Mutating a minibinder against the small subunit of 3-isopropylmalate dehydratase

Target, the 3-isopropylmalate dehydratase small subunit: MPKVHVFGRDHINTDEIIPARHLTTDVEAELAKFAMEDYDKDFVRRVESGDIVVAGADFGCGSSREHAVWALRGAGVGAVIAPNFARIFYRNAINNGFLALECERVTQAFQDGDEADLDLQGGTITNKRTGEALTFVPVPQFALDVQKAGGWLEYMREQEQRNALQEAGA

Starting binder, 63 residues in three helices: NDEEMEEVKKFFKKKFKKIFEKNGDPESEKFFKDLMESFMENIEEYFKSGKSEEFIEIYEKYQ

Predicted starting complex, target first:
């Protein structure tokens, strides 16, 4: 059962998610060691695979660096849930198959360490301690399909393979 | 090289447009356009950093 890590401040920026001093590598596993370092230096020691980050509004503001998405994904974060996201972070997340979910009140509904039940198809996140279910903004099915494929590049590869088979079958 | 990058971008832009056509929702046109432009910028960055091989492979296979 994923645990929730609450970072309740609005405007957590990409320098806080992955500090510029670590951008000497594009290797996801190396970036992951420093995920959220300039917000919570101990986060990478606590996070477990599939855990959920709950954050304040405008998460991922600042520079457009894709490394912020890679660092969070590499650390094992299964989704970030916030009232909204900086536009560039949100697009980078979708393109990389990383879940960025828009949900009002999410920071008020969870305490750090709470367990959550995330239902992507049903559009809800449920706090296991309180039983409270919040509805997040529906994710377009194509974005869920991109997430399942592991990112937009993998999704496009699968689409092209399917199109080639259909043309041969015609 | 720059010529190869532009051909790869053109290919992927065409595929983005096909996906938008299938969804057929005029209200989402801006969303798909913004996502497409972000993906094109990522391709450019990958060519500049020597990480273009996977994009080129898909382009060459399915062009």
């Amino acid at each position: 059962m994923p645990k929730v890590h609450v970072f309740g401040r609005d405007h957590i920026n990409t320098d806080e998610i992955i500090p510029a001093r670590h951008l000497t590598t594009d290797v996801e596993a190396e970036l992951a060691k420093f995920a959220m370092e300039d917000y919570d230096k101990d986060f990478v020691r606590r996070v477990e695979s599939g855990d959920i980050v709950v954050a304040g509004a405008d998460f991922g503001c600042g520079s457009s660096r894709e490394h912020a998405v890679w660092a969070l994904r590499g650390a094992g974060v299964g989704a970030v849930i916030a009232p909204n996201f900086a536009r560039i972070f949100y697009r980078n997340a979708i393109n990389n198959g990383f879940l960025a979910l828009e949900c009002e009140r999410v920071t008020q509904a969870f305490q750090d360490g709470d367990e959550a039940d995330l239902d992507l198809q049903g559009g809800t996140i449920t706090n296991k301690r309180t039983g409270e279910a919040l509805t997040f903004v529906p994710v377009p099915q194509f974005a869920l399909d991109v997430q399942k494929a592991g990112g937009w590049l993998e999704y496009m590869r699968e689409q092209e393979q399917r199109n080639a088979l259909q043309e041969a079958g015609a | 090289n720059d010529e190869e990058m532009e051909e790869v971008k053109k290919f992927f832009k065409k595929k983005f447009k096909k996906i938008f056509e299938k969804n057929g929702d005029p209200e989402s046109e801006k969303f798909f356009k913004d996502l497409m432009e972000s993906f094109m910028e990522n391709i450019e960055e990958y060519f500049k950093s020597g990480k273009s091989e996977e994009f080129i492979e898909i382009y060459e296979k399915y062009q």

The site has a hydrophobic centre, formed by target Ile94, Phe142, Trp152, Leu153 and Met156, which the binder covers with Phe12, Phe16, Ile19, Phe31, Phe32, Leu35, Phe39, Phe55 and Ile58. Around it lie charged target residues, including Glu66, Arg87, Arg91, Arg157 and Glu160.

All structures and binding effects here are computed, not measured. Every mutation is in the binder, and each mutant is built on and compared with the incumbent, the best design so far.

What happens with phenylalanine in place of Lys15, asparagine in place of Tyr46 and glutamine in place of Tyr62?

Result: The mutant ranks worse and is set aside. Phe15 lies against target Tyr155, Met156 and Gln159 but gives up the lysine's salt bridge to Glu160. Asn46 loses the hydrogen bond to target Glu66 and the contact with Trp70, while Gln62 no longer reaches Gln161. These losses may outweigh the new packing.

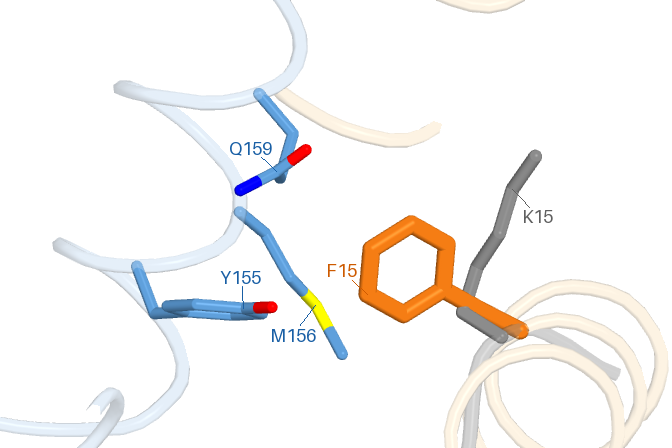
Phenylalanine in place of Lys15 near target Tyr155, Met156 and Gln159, with the old binder overlaid on the new pose (old side chain gray, new orange, target residues blue). These views use one predicted model apiece and draw its polar contacts as dashes; the discussion ignores those that don't recur across predictions.

How does the binder fare with glutamate in place of Ser38, leucine in place of Asn42 and valine in place of Tyr46?

Result: It is a poorer predicted binder, with no reliable placement on the target. In the incumbent, Ser38 rests against target Arg91, Asn42 grazes a polar patch and Tyr46 hydrogen-bonds to target Glu66. Valine cannot make that bond, and glutamate may be too long for position 38.

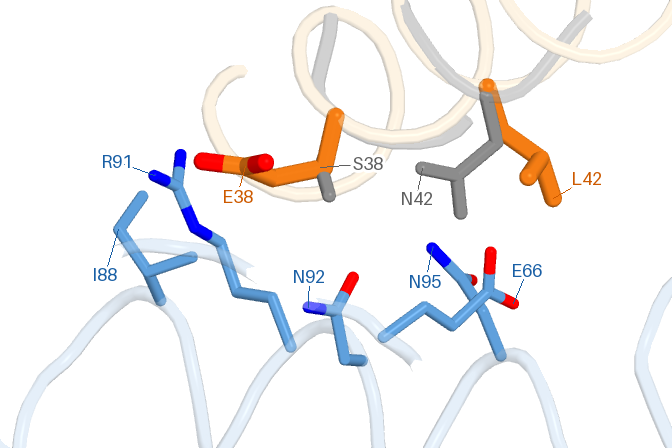
Glutamate in place of Ser38 and leucine in place of Asn42, overlaid on the earlier pose near target Glu66, Arg91, Asn92 and Asn95.

What about leucine in place of Phe12, serine in place of Leu35 and tryptophan in place of Ile58?

Result: The predicted effect is strongly negative, and the new contacts are uncertain. Leu35 ordinarily sits among target Arg91, Ile94 and Phe142, where a small polar serine would probably leave a gap. Phe12 and Ile58 both touch target Leu153, so reshaping them may also contribute.

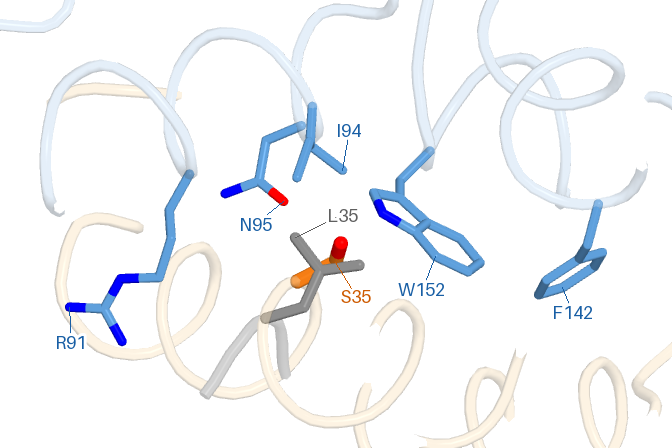
Serine in place of Leu35, with target Arg91, Ile94, Phe142 and Trp152.

What follows from valine in place of Phe12, alanine in place of Asp34 and leucine in place of Glu54?

Result: This mutant ranks far worse and has no dependable bound structure. It removes the acids that pair with target Arg87 and Arg157, along with a ring covering Leu153 and Met156. Lost charge pairing and thinner packing are both plausible causes.

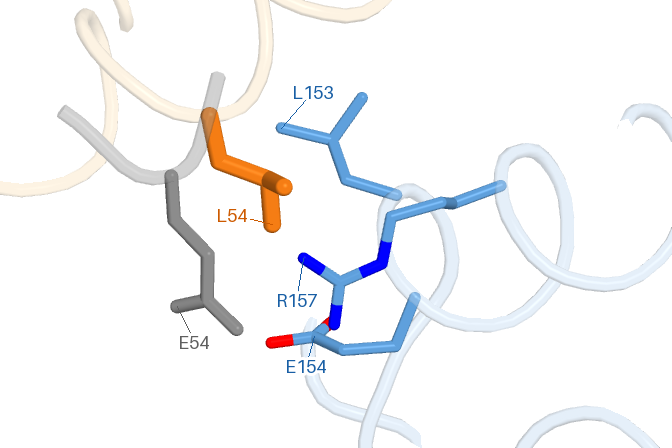
Leucine in place of Glu54, with target Leu153, Glu154 and Arg157.

What is the effect of tyrosine in place of Phe16, methionine in place of Phe32 and isoleucine in place of Lys51?

Result: The set is expected to reduce affinity greatly. The original residues meet target Trp152, Phe142 and Asp26 respectively, the last through a salt bridge that isoleucine cannot form. Tyrosine's added hydroxyl might also crowd Trp152, though the mutant's position is too uncertain to tell.

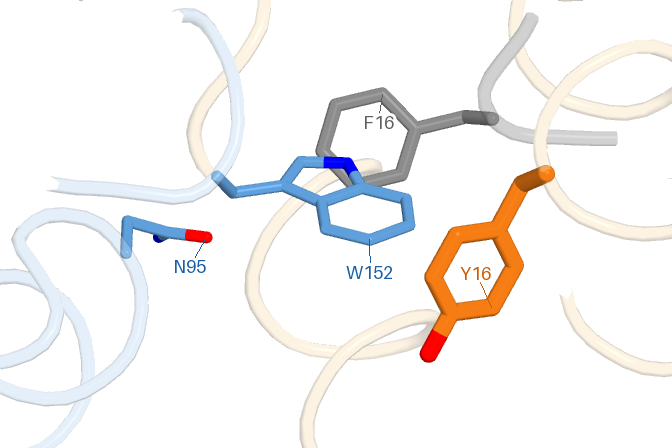
Tyrosine in place of Phe16, with target Asn95 and Trp152.

How do methionine in place of Lys15, glutamine in place of Phe39 and valine in place of Glu54 compare?

Result: Together they rank worse, without a trustworthy pose. The charges that pair with target Glu160 and Arg157 are gone. Glutamine also replaces a ring lying against target Asn95 and Trp152, probably leaving the hydrophobic centre less well covered.

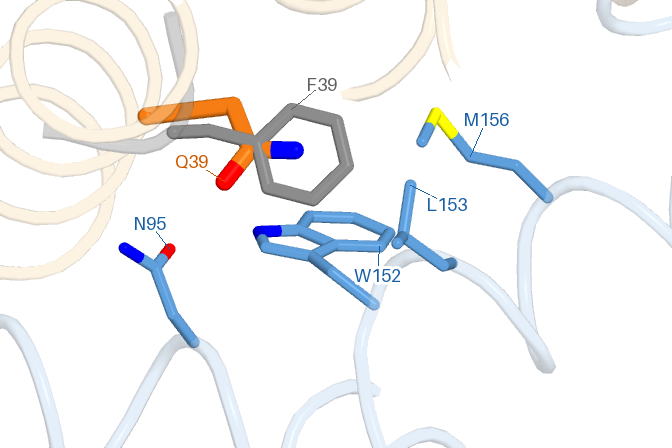
Glutamine in place of Phe39, with target Asn95, Trp152, Leu153 and Met156.

What happens with leucine in place of Phe11 and tryptophan in place of Phe16?

Result: This is a much poorer predicted binder, and its placement is unresolved. Phe16 touches target Trp152, where a double ring may not fit. Phe11 makes no consistent target contact, so any cost there could be indirect.

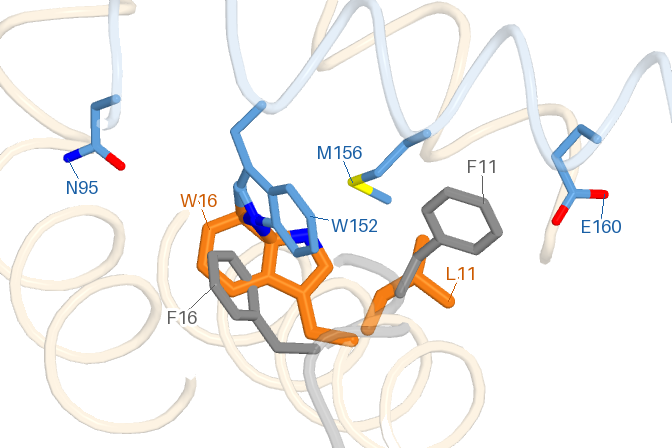
Tryptophan in place of Phe16 and leucine in place of Phe11, with target Asn95, Trp152, Met156 and Glu160.

What about serine in place of Phe12, arginine in place of Ile19 and valine in place of Phe31?

Result: The mutant ranks far worse, and no clear binding mode emerges. In the incumbent, Phe12 covers target Leu153 and Met156, Ile19 meets target Trp152 and Tyr155, and Phe31 meets target Tyr90 and Phe142. Removing two rings and adding a long charged side chain likely disrupts this nonpolar face.

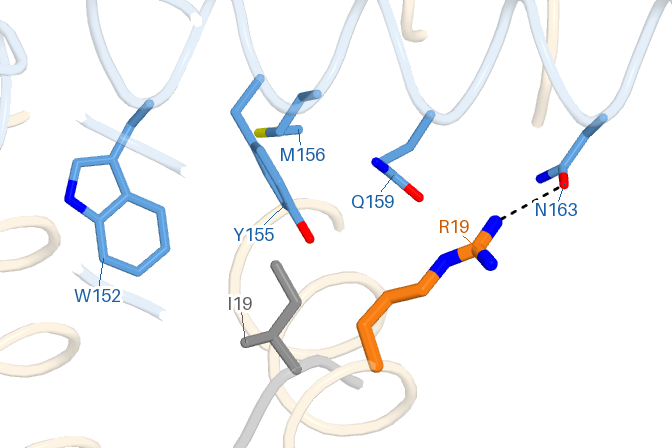
Arginine in place of Ile19, with target Trp152, Tyr155, Met156 and Gln159.

What comes of tyrosine in place of Phe12, aspartate in place of Phe32 and aspartate in place of Glu57?

Result: The predicted effect is negative, so the starting design remains the incumbent. With no reliable pose, the reasons are conjecture. Asp32 puts a charge where a ring met target Phe142, Tyr12 adds a hydroxyl near target Leu153, and the shorter Asp57 may reach target Arg157 less easily.

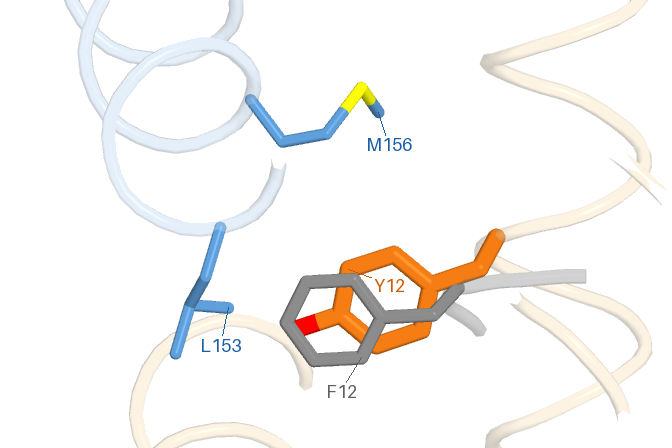
Tyrosine in place of Phe12, with target Leu153 and Met156.

How does the binder fare with asparagine in place of Met36, threonine in place of Asn42 and phenylalanine in place of Ile58?

Result: It ranks better and becomes the incumbent. Thr42 hydrogen-bonds to target Asn95, which the asparagine only brushed. Phe58 keeps the contacts with target Leu153 and Arg157 and extends to Met156 and Glu160. Position 36 has no lasting target contact before or after. The new bond and the broader ring could both help, but their effects cannot be separated.

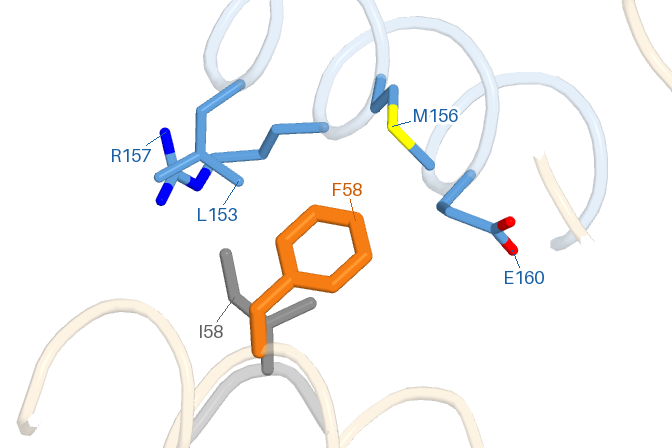
Phenylalanine in place of Ile58 near target Leu153, Met156, Arg157 and Glu160, with the old binder overlaid on the new pose.

What is the effect of aspartate in place of Glu45 and glutamine in place of Glu54?

Result: The pair is expected to enhance affinity, and both are carried forward. Asp45 keeps the salt bridge to target Arg91 but loses a hydrogen bond to Ser64. Gln54 stays against target Leu153 without the bridge to Arg157. Although binder Phe39 gains target Met156, the contact changes are mostly losses and do not explain the improvement.

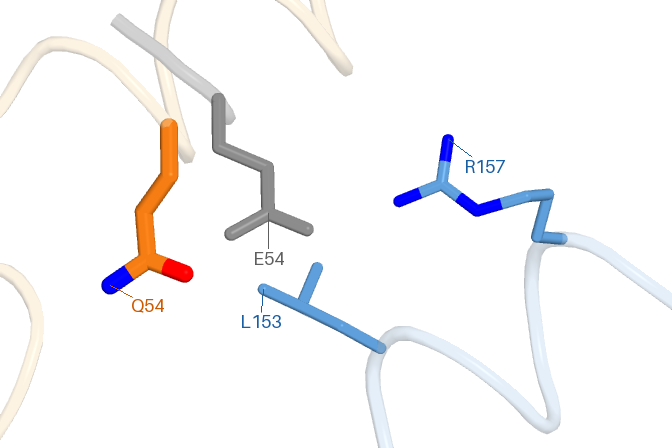
Glutamine in place of Glu54, with target Leu153 and Arg157.

What follows from leucine in place of Asn23 and phenylalanine in place of Gln54?

Result: The mutant is a poorer predicted binder and is dropped. Leu23 reaches target Phe142, whereas the asparagine skimmed Tyr155 and Gln159. Phe54 touches only target Leu153, as glutamine did. Binder Ile19 loses target Tyr155 and binder Phe39 loses target Met156, suggesting that the added hydrophobic groups disturb existing packing.

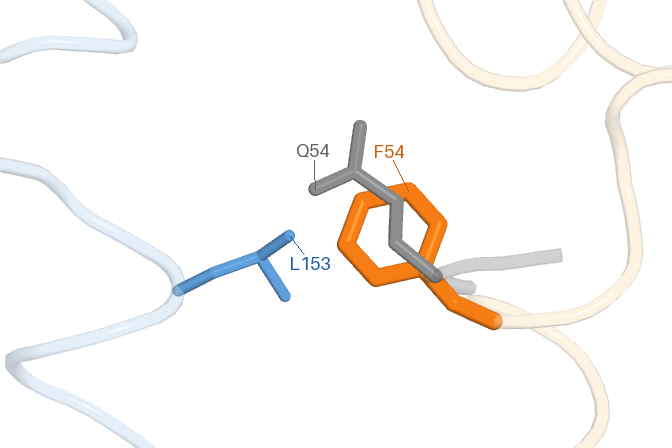
Phenylalanine in place of Gln54, with target Leu153.

What about arginine in place of Gln54?

Result: The predicted effect is positive, and Arg54 joins the incumbent. It retains the contact with target Leu153 and adds a salt bridge to Glu66. This mutation stands alone, so the gain belongs to it. Arginine probably suits the spot because its long stem can lie along the leucine while its charged tip reaches the acid.

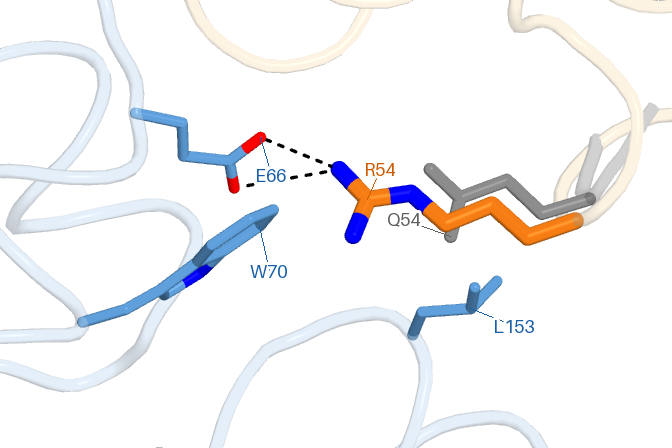
Arginine in place of Gln54, with target Glu66, Trp70 and Leu153.

What happens with glutamine in place of Phe16 and threonine in place of Ile19?

Result: This is a better predicted binder, and both mutations stay. Gln16 still lies against target Trp152, now hydrogen-bonds to it, and also touches Met156. Thr19 keeps target Trp152 and trades Phe142 for Tyr155 and Met156. Binder Phe20 picks up target Phe142 as binder Phe32 lets it go, and binder Lys22 engages target Gln159 and Asn163. Smaller polar residues may let the first helix settle more favorably, consistent with the poor showing of mutants carrying larger residues here.

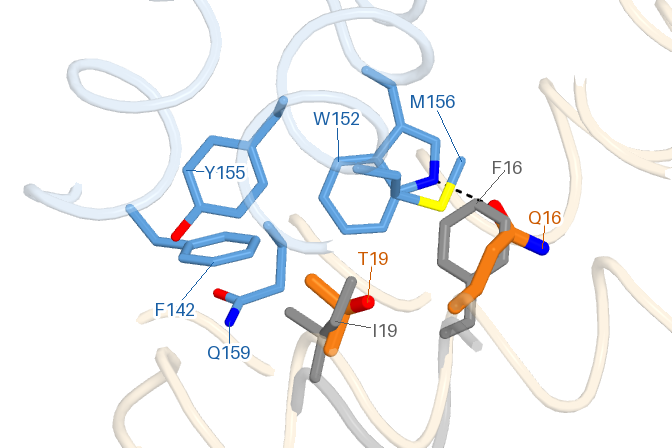
Threonine in place of Ile19 and glutamine in place of Phe16, with target Phe142, Trp152, Tyr155 and Met156.

How does aspartate in place of Ser28 compare?

Result: It ranks worse, so serine stays. Either residue rests against target Pro140 and Phe142, a nonpolar surface that may be a costly neighbor for a charge. Elsewhere, binder Lys22 and Asn23 lose their packing against target Gln159 and Tyr155, although binder Lys15 regains target Met156.

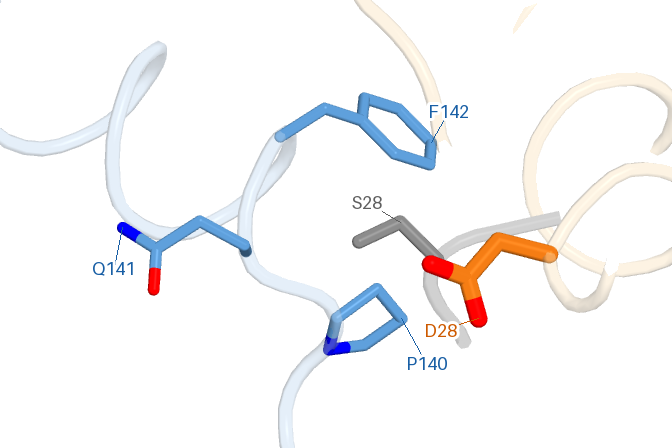
Aspartate in place of Ser28, with target Pro140, Gln141 and Phe142.

What comes of leucine in place of Phe32 and glutamine in place of Ser38?

Result: These mutations are expected to reduce affinity sharply, and neither is kept. The mutant cannot be placed with confidence. In the incumbent, Ser38 nestles against target Arg91 and Ile94, with a backbone hydrogen bond to Asn95, so glutamine may lack room. Leucine may also fail to reproduce Phe32's aromatic contact with target Trp152.

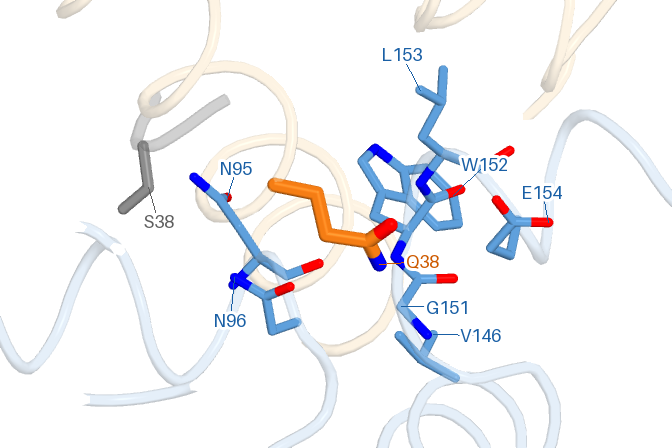
Glutamine in place of Ser38, overlaid on the earlier pose near target Asn95, Asn96, Val146 and Trp152.

What is the effect of histidine in place of Phe39?

Result: The mutant ranks far worse, and the incumbent stands. Phe39 spans target Trp152, Leu153 and Met156 and has a backbone hydrogen bond to Asn95. Histidine keeps only the Trp152 contact, and binder Thr19, Lys22 and Asn23 lose packing too. A smaller, more polar ring apparently cannot anchor this part of the interface.

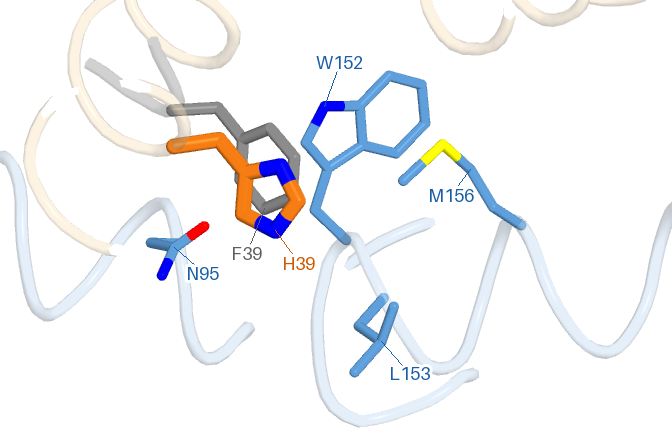
Histidine in place of Phe39, with target Asn95, Trp152, Leu153 and Met156.

The best design overall carries Gln16, Thr19, Asn36, Thr42, Asp45, Arg54 and Phe58. It ranks far better than the start, and its interface is predicted with confidence.

Final binder: NDEEMEEVKKFFKKKQKKTFEKNGDPESEKFFKDLNESFMETIEDYFKSGKSERFIEFYEKYQ

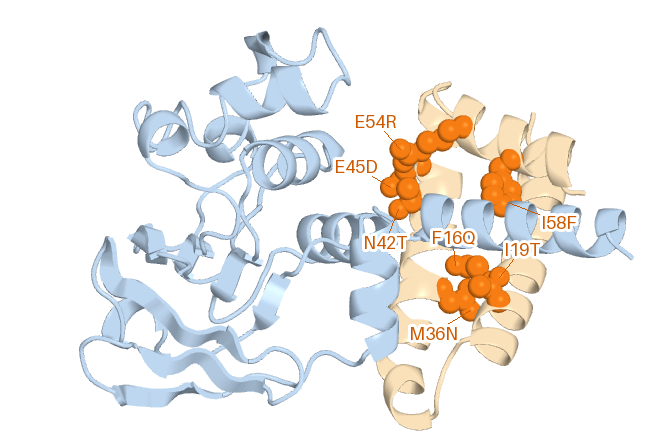
The whole final complex, with the target pale blue, the binder pale orange and the side chains that differ from the start as orange spheres.

Against this target, the predictions favor hydrophobic cover over Phe142, Trp152, Leu153 and Met156. Binder Phe39 has the clearest support, from a single mutation. Phe12, Phe31, Phe32 and Leu35 also appear worth keeping, though they change only alongside other residues, and Phe20 and Phe58 extend the cover.

Around that core, the predictions favor polar residues with definite partners. Binder Gln16, together with the small Thr19, suits target Trp152, and binder Thr42 bonds to target Asn95. An acid at binder position 45 pairs with target Arg91, binder Lys15 with target Glu160, and binder Tyr46 and Arg54 with target Glu66.

The binder choices they disfavor most directly are histidine at 39 and aspartate at 28. On the weaker evidence of combined mutations, they also disfavor larger rings at 16, arginine at 19, long side chains at 38, loss of tyrosine at 46 and purely hydrophobic residues at 54.